Researcher: The target is a B30.2/SPRY domain-containing protein from Otophysi: MINLSITTPIQGMWRLYKESISSLISHLSEENRKVTHVRENQLYPDHPDRFNVCRQVLCRESVCGRCYWEIEWSGYVCISVSYTSISRKGRDVECEFGRNDQSWSLFCSSSGYSFRHNNKHTILSVKPISSSRRIGVFVDHSAGTLSFYSVSDTMSLIHTVQTAFTQPLYPGFAVYYGSSVKLC

The starting design is a 68-residue minibinder: MKELLSAIANAIAQSPASRREKKRMLRRIVESLNPEEVSILYRAVLAAGDQELYTILVNVMMSDRPDE

This is the structural model for those sequences.
Amino acid sequence: MINLSITTPIQGMWRLYKESISSLISHLSEENRKVTHVRENQLYPDHPDRFNVCRQVLCRESVCGRCYWEIEWSGYVCISVSYTSISRKGRDVECEFGRNDQSWSLFCSSSGYSFRHNNKHTILSVKPISSSRRIGVFVDHSAGTLSFYSVSDTMSLIHTVQTAFTQPLYPGFAVYYGSSVKLC
Amino acid sequence: MKELLSAIANAIAQSPASRREKKRMLRRIVESLNPEEVSILYRAVLAAGDQELYTILVNVMMSDRPDE
Repeated sequence: MINLSITTPIQGMWRLYKESISSLISHLSEENRKVTHVRENQLYPDHPDRFNVCRQVLCRESVCGRCYWEIEWSGYVCISVSYTSISRKGRDVECEFGRNDQSWSLFCSSSGYSFRHNNKHTILSVKPISSSRRIGVFVDHSAGTLSFYSVSDTMSLIHTVQTAFTQPLYPGFAVYYGSSVKLC
Repeated sequence: MKELLSAIANAIAQSPASRREKKRMLRRIVESLNPEEVSILYRAVLAAGDQELYTILVNVMMSDRPDE
């Protein structure tokens, strides 16, 4: 366990931001802590913060300082952090987590991980542990550090990024058909 | 189905087609497949070892763009 004296995901403060969820991503459950993709479009009212065609959602709360949280996932998902200024409308790279300068994203599958930022992809050599569907995310905002870990009975580093963060960061997620993420 | 999708993945990877054309091909294929078949395609593309094709497939799976 990384020592995060500032914020822990166990405190349960973090909720998926209902107004940001795409109508193409289906179902929020467990008090807005889990998103699951189902086949049928949802009839969410339009909202300026809603992703309209990108199958994505943001958390309501930003991370600050030094923060660590964990995500349970299944299927094919992106586990991301983003500035809230990311574009919400349209179907282009400016909306998609990891494909613009507003966001950083880890793609997770049972066969591998890849990282993307600014539309540049890095296929990662670390392989998923078949028994683990939990990712730990660490941010140190002032130091410009973003790290991803595979969490089981131990923690293994997947990838770390060093960059300058100029705005508050919000956790965000994309889910493929039949896939899900849950804030832990 | 695995043999067919593996053959398709390898053929696209080795094709002289442009990146944009490969993207259009993969988008059409993914749209025609159910999620289990897409998982088979994903593993086939990963096994093919072509980083460009992998990147295109992940982008198509996770986010849809009309044009690039």

How does it sit?

Modeller: All structures and binding effects here are computed predictions, not measurements. The binder lays helices 3 and 4 across the target's strands and loops. From helix 3, Tyr42 rests on target Tyr76 and Phe107 and hydrogen-bonds to Ser109. From helix 4, Met62 nestles among target Tyr76, Val77, Cys78, Phe107, Ala174, Val175 and Tyr176, while Asn59 hydrogen-bonds to Arg116 and His121. A loop follows, forming the binder's tail.

Researcher: What does P66I+E68I do?

Modeller: Predicted binding is essentially unchanged. Neither tail position holds a steady target contact before or after, so the greasier side chains apparently find nothing to grip. The start remains the working design.

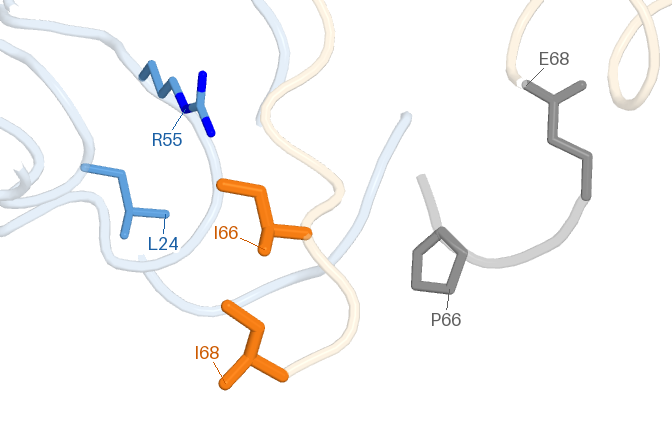
P66I+E68I near target Leu24 and Arg55, with old side chains gray, new ones orange and target residues blue. Each close-up shows one of several predicted models, with close polar atoms joined by dashes; the text goes by what most predictions agree on, which may be fewer bonds.

Researcher: And Q51M+M62F?

Modeller: That variant is predicted to bind far worse, with no reliable placement on the target. Binder Gln51 originally leans on target Ile123, and Met62 occupies the largely hydrophobic patch around Phe107. A rigid ring may not fit where flexible methionine does, though either mutation could be responsible.

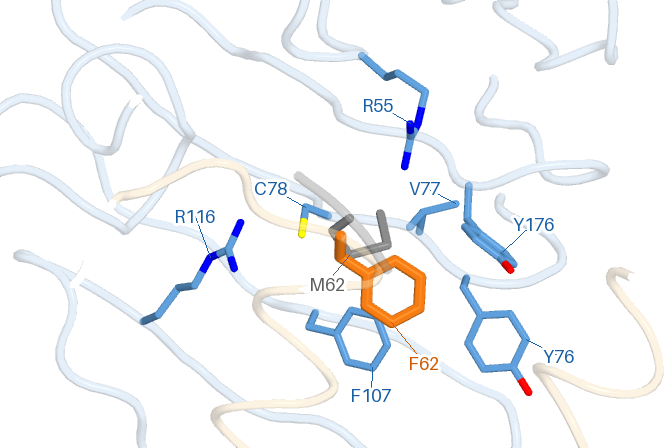
M62F overlaid on the earlier pose, with target Cys78, Phe107 and Tyr176.

Researcher: How does N10R+S39D fare?

Modeller: It outperforms the start in silico and becomes the working design. Binder position 10, in helix 1, makes no lasting contact either way. In helix 3, Asp39 keeps serine's hydrogen bond to target Tyr76. A carboxylate may accept that bond more strongly, but the two mutations share the credit.

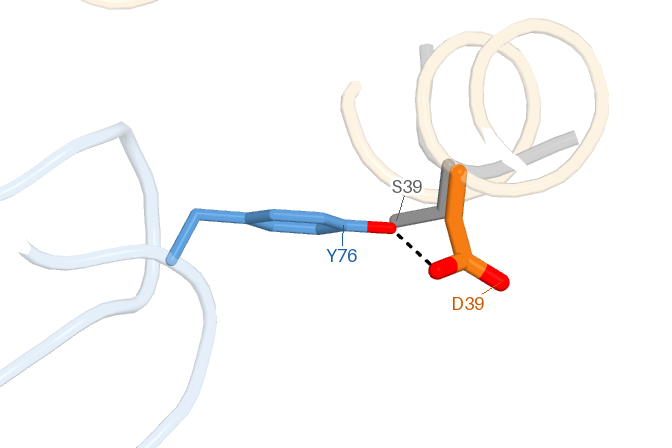
S39D beside target Tyr76.

Researcher: What about Y42W+M62I+E68L?

Modeller: These are expected to hurt badly, and the pose becomes uncertain. Tryptophan lacks the hydroxyl that binder Tyr42 can offer target Ser109, and branched isoleucine has less reach than Met62. Either could matter, whereas Glu68 has no stable contact to lose.

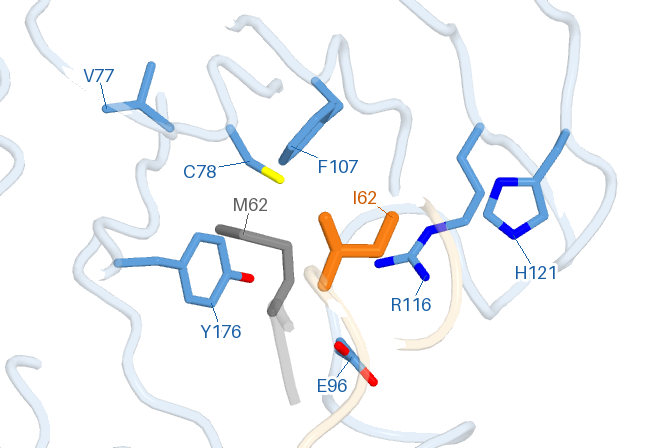
M62I among target Val77, Cys78, Phe107 and Tyr176.

Researcher: And D39F+Y42M?

Modeller: The pair underperforms severely in silico, leaving no dependable pose. Binder Asp39 hydrogen-bonds to target Tyr76, and Tyr42 to Ser109. Both replacements are nonpolar, so losing those bonds together is a plausible cause.

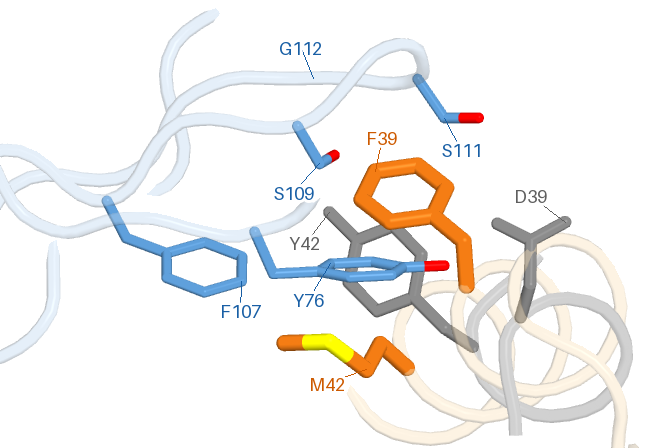
D39F+Y42M with target Tyr76, Phe107 and Ser109.

Researcher: What happens with L46Y+T55S?

Modeller: This variant is predicted to bind better and is carried forward. In helix 3, Leu46 only rests against target Ser111. Tyr46 also covers Gly112 and hydrogen-bonds to Lys127 and the Ser111 backbone, so a long side chain with a polar tip seems to suit this loop. In helix 4, Ser55 stays against target His121, and binder Asn59 gains a bond to Asn119. Neither mutation is tested alone.

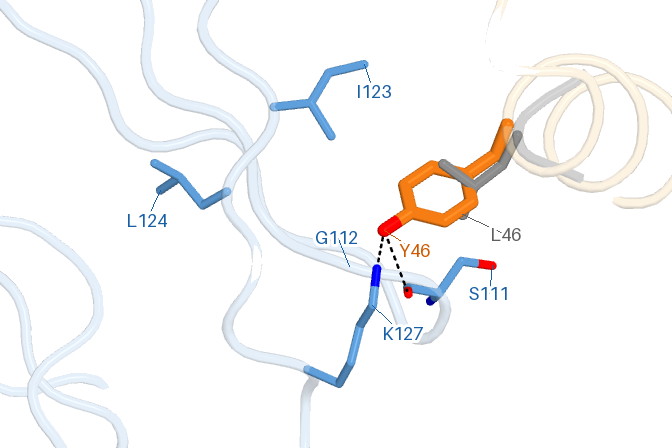
L46Y with target Ser111, Gly112 and Lys127.

Researcher: What does V30R+Y42D+Q51E do?

Modeller: It falls far below the working design in silico, without a trustworthy pose. Binder Val30, in helix 2, only grazes target Tyr176, while Tyr42 lies on Tyr76 and Phe107, and Gln51 on Ile123. All become charged beside water-avoiding surfaces, which may be costly, but no single culprit is identifiable.

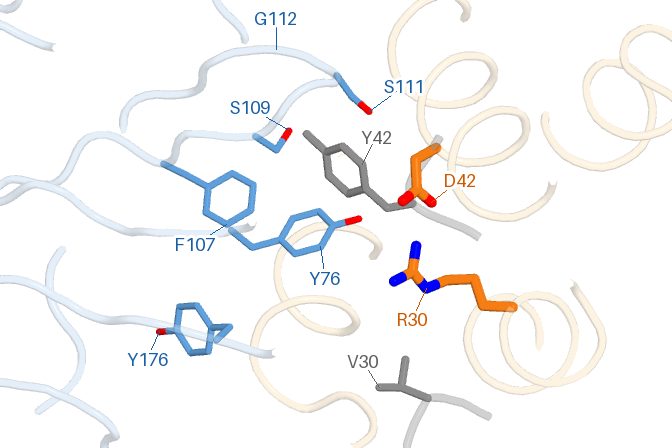
V30R+Y42D with target Tyr76, Phe107 and Tyr176.

Researcher: And M61F+S63W?

Modeller: Predicted binding is much worse, and no convincing arrangement emerges. Binder Met61 sits against target Tyr76 and Tyr176, with its backbone bonded to Arg55. Ser63 hydrogen-bonds to target Asp92 and Glu96. Bulky rings could crowd this spot where helix 4 ends.

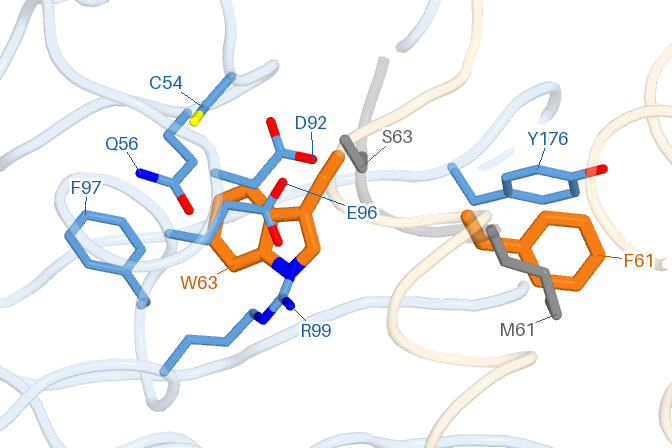
M61F+S63W overlaid on the earlier pose, with target Asp92, Glu96 and Tyr176.

Researcher: How about S32A+Y42D?

Modeller: It comes out about level in silico, so the working design stands. Binder position 32 stays off the target. Asp42 gives up target Phe107 but still touches Tyr76 and hydrogen-bonds to Ser109 and Ser111. Binder Tyr54 now meets Phe107, perhaps compensating, while Tyr46 loses its bond to the Ser111 backbone. Aspartate is therefore tolerable here, which points to V30R, Q51E or the combination in the earlier collapse.

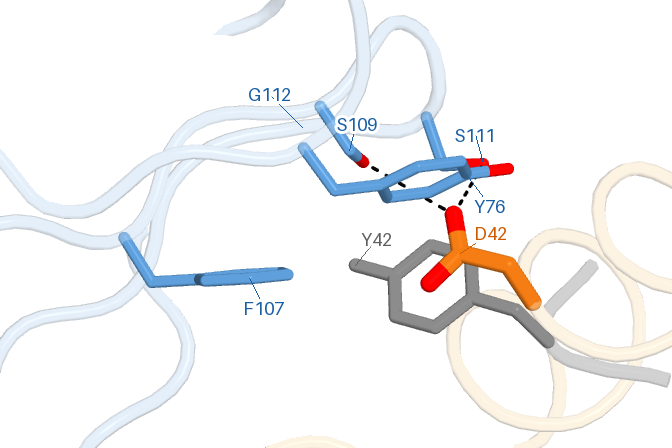
Y42D with target Tyr76, Phe107, Ser109 and Ser111.

Researcher: And K23S+Y42K?

Modeller: A large loss of binding is predicted, with the pose unresolved. Removing Lys23 from helix 2 should ease repulsion from target Arg99, so suspicion falls on binder Lys42. Unlike tyrosine or aspartate, lysine cannot accept a side-chain hydrogen bond from target Ser109, which might explain the difference.

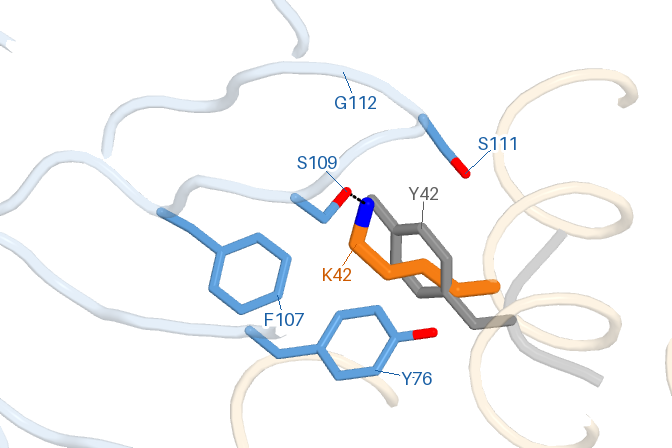
Y42K with target Tyr76, Phe107 and Ser109.

Researcher: What about A7R+Q14E+E52R?

Modeller: That variant underperforms in silico. These binder positions, in helices 1 and 4, make no consistent target contact in either form, so the contacts don't explain the drop.

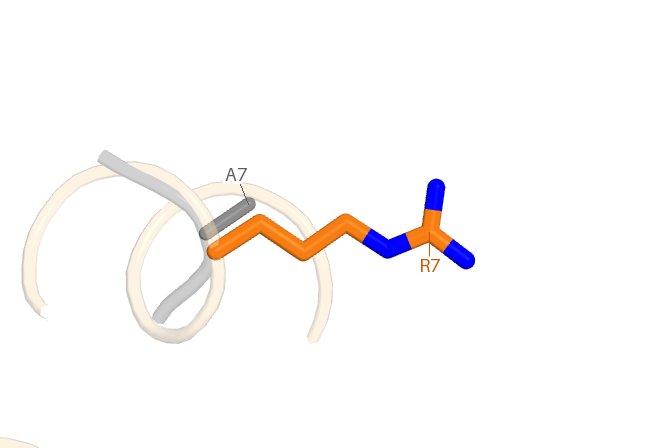
A7R, with no target residue close enough to draw.

Researcher: How does D39L+M62Q fare?

Modeller: It is expected to hurt greatly, and the binder has no well-defined position. Leucine cannot keep binder Asp39's hydrogen bond to target Tyr76. Glutamine approaches Met62 in length but brings a polar amide to target Val77, Cys78 and Phe107. Both mismatches could contribute.

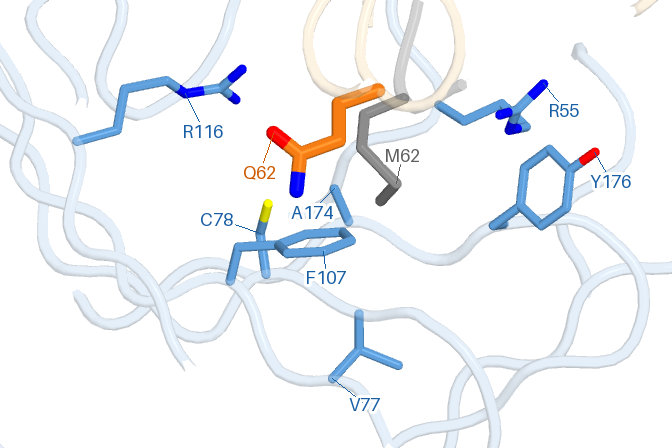
M62Q overlaid on the earlier pose, with target Val77, Cys78 and Phe107.

Researcher: And Y54L+S63E+D64G?

Modeller: Predicted binding barely moves, so these are not kept. Binder Leu54 retains target Ile123 but loses tyrosine's hydrogen bond to Ser114. Glu63 trades serine's bonds for a like-charge approach to target Glu96, and Gly64 drops aspartate's salt bridge to Arg55. Binder Asn59 also lets go of target Asn119 and His121. These polar contacts seem dispensable in this combination.

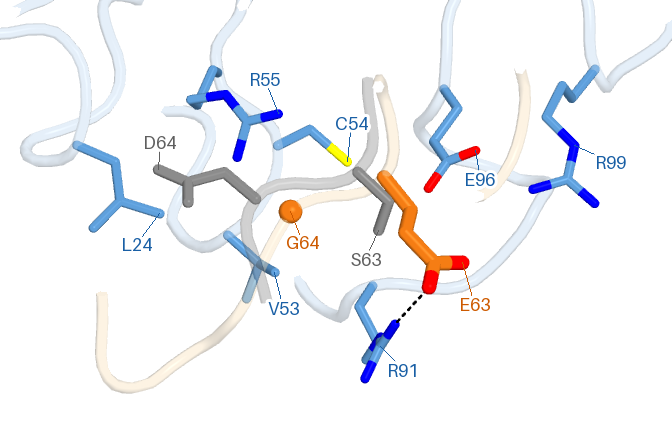
S63E+D64G with target Arg55, Glu96 and Arg99.

Researcher: What does R43F+Q51E+M62S do?

Modeller: The variant is predicted to bind much worse and lacks a credible pose. Phenylalanine cannot make binder Arg43's hydrogen bond to target Ser110, Glu51 brings charge to the position facing Ile123, and serine is too short to cover Met62's patch. Vacating that patch is a likely contributor, though not an isolated one.

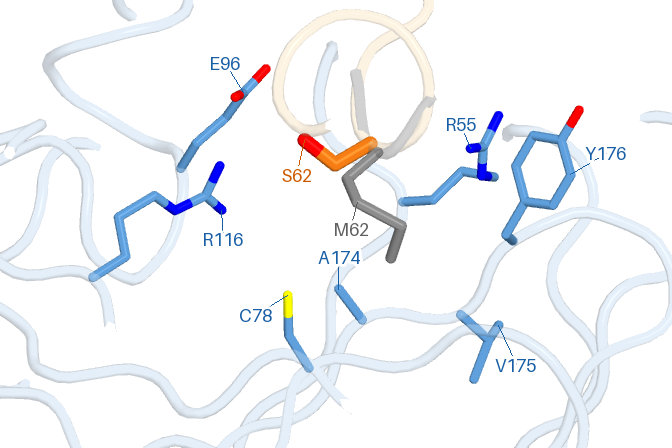
M62S overlaid on the earlier pose, with target Cys78, Ala174, Val175 and Tyr176.

Researcher: And Y46A+D64N?

Modeller: There is little difference in silico, and the working design stays. Binder Ala46 loses all of tyrosine's contacts. Asn64 exchanges the salt bridge for hydrogen bonds to target Arg55 and the backbone at Cys54 and Arg55. A gain may offset a loss, or Tyr46 may matter less than its contacts suggest.

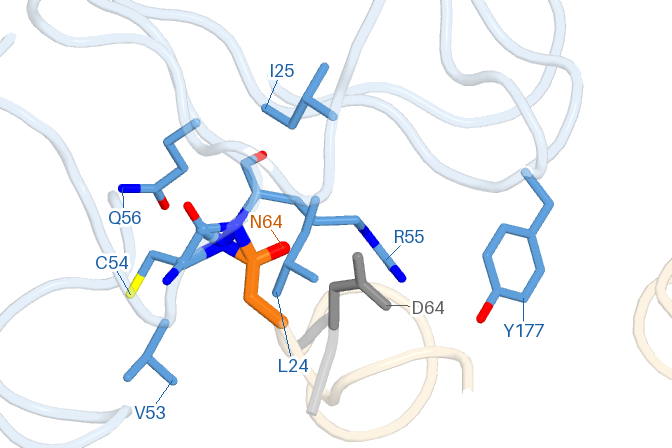
D64N with target Val53, Cys54 and Arg55.

Researcher: How about S63D+R65Y?

Modeller: They are expected to be roughly neutral and are left behind. Binder Asp63 forms salt bridges with target Arg99 and Arg116 but sits near the like-charged Glu96. Tyr65 surrenders arginine's salt bridge to target Asp92, instead lying against Val53 and Arg91 and bonding to the Cys54 backbone. The exchanges appear to cancel.

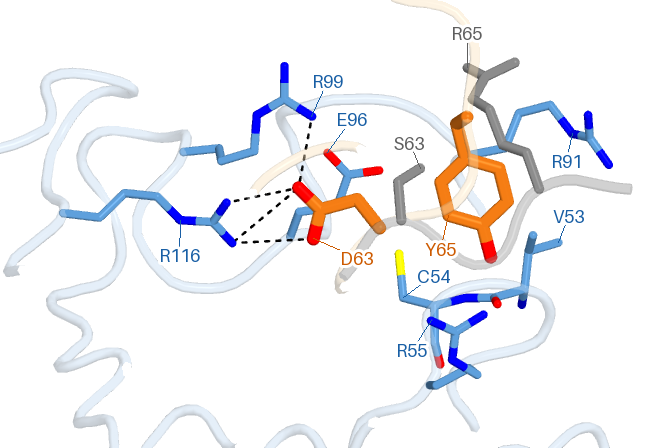
S63D+R65Y with target Cys54, Glu96, Arg99 and Arg116.

Researcher: What happens with I29T+E31R+P66D?

Modeller: These are expected to help, and the variant becomes the working design. Binder positions 29 and 31, in helix 2, have no steady contact before or after. Asp66, unlike proline, forms a salt bridge with target Arg55 and both touches and hydrogen-bonds to Tyr177. Anchoring the tail this way is a plausible explanation, especially as isoleucine there finds no partner, but the three mutations arrive together.

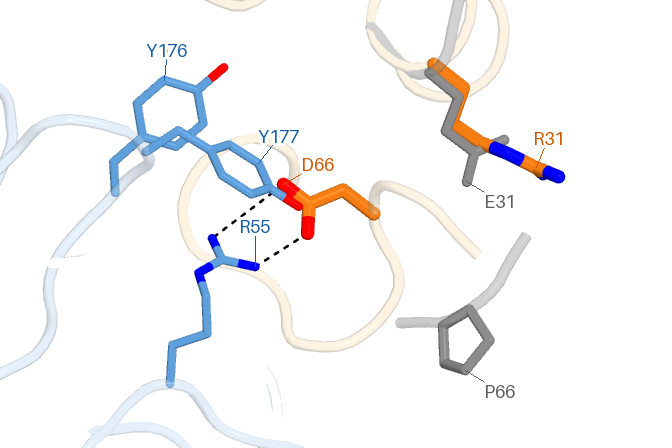
E31R+P66D with target Arg55, Tyr176 and Tyr177.

Researcher: Which design is best overall?

Modeller: That one, combining N10R+S39D, L46Y+T55S and I29T+E31R+P66D. It is predicted to bind far better than the start, with a confidently modelled interface. Its sequence is: MKELLSAIARAIAQSPASRREKKRMLRRTVRSLNPEEVDILYRAVYAAGDQELYSILVNVMMSDRDDE

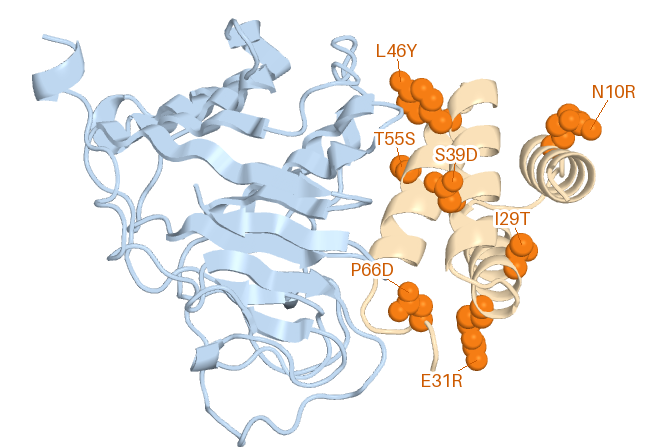
The final complex, with the target pale blue, the binder pale orange and side chains that differ from the start as orange spheres.

Researcher: What does this target want from a binder?

Modeller: The predictions favor flexible, nonpolar methionine at binder position 62, against target Cys78, Phe107 and Tyr176, with Met61 and Val58 alongside. Every variant replacing Met62 fares far worse in silico, although each carries other mutations. The same caveat applies to keeping Gln51 beside target Ile123.

Along helix 3, they favor side chains that can accept hydrogen bonds: aspartate at 39 for target Tyr76, and tyrosine at 42 for Ser109, with aspartate tolerated there. Tyrosine at 46 suits the target's Ser111 loop but seems optional. In the tail, they favor aspartate at 66, facing target Arg55 and Tyr177, while positions 63 to 65 accept several substitutions.

The choices to avoid, judging from combined mutations, are nonpolar residues at 39, tryptophan, methionine or lysine at 42, large rings at 61 and 63 together, and aromatic, branched or polar replacements for Met62.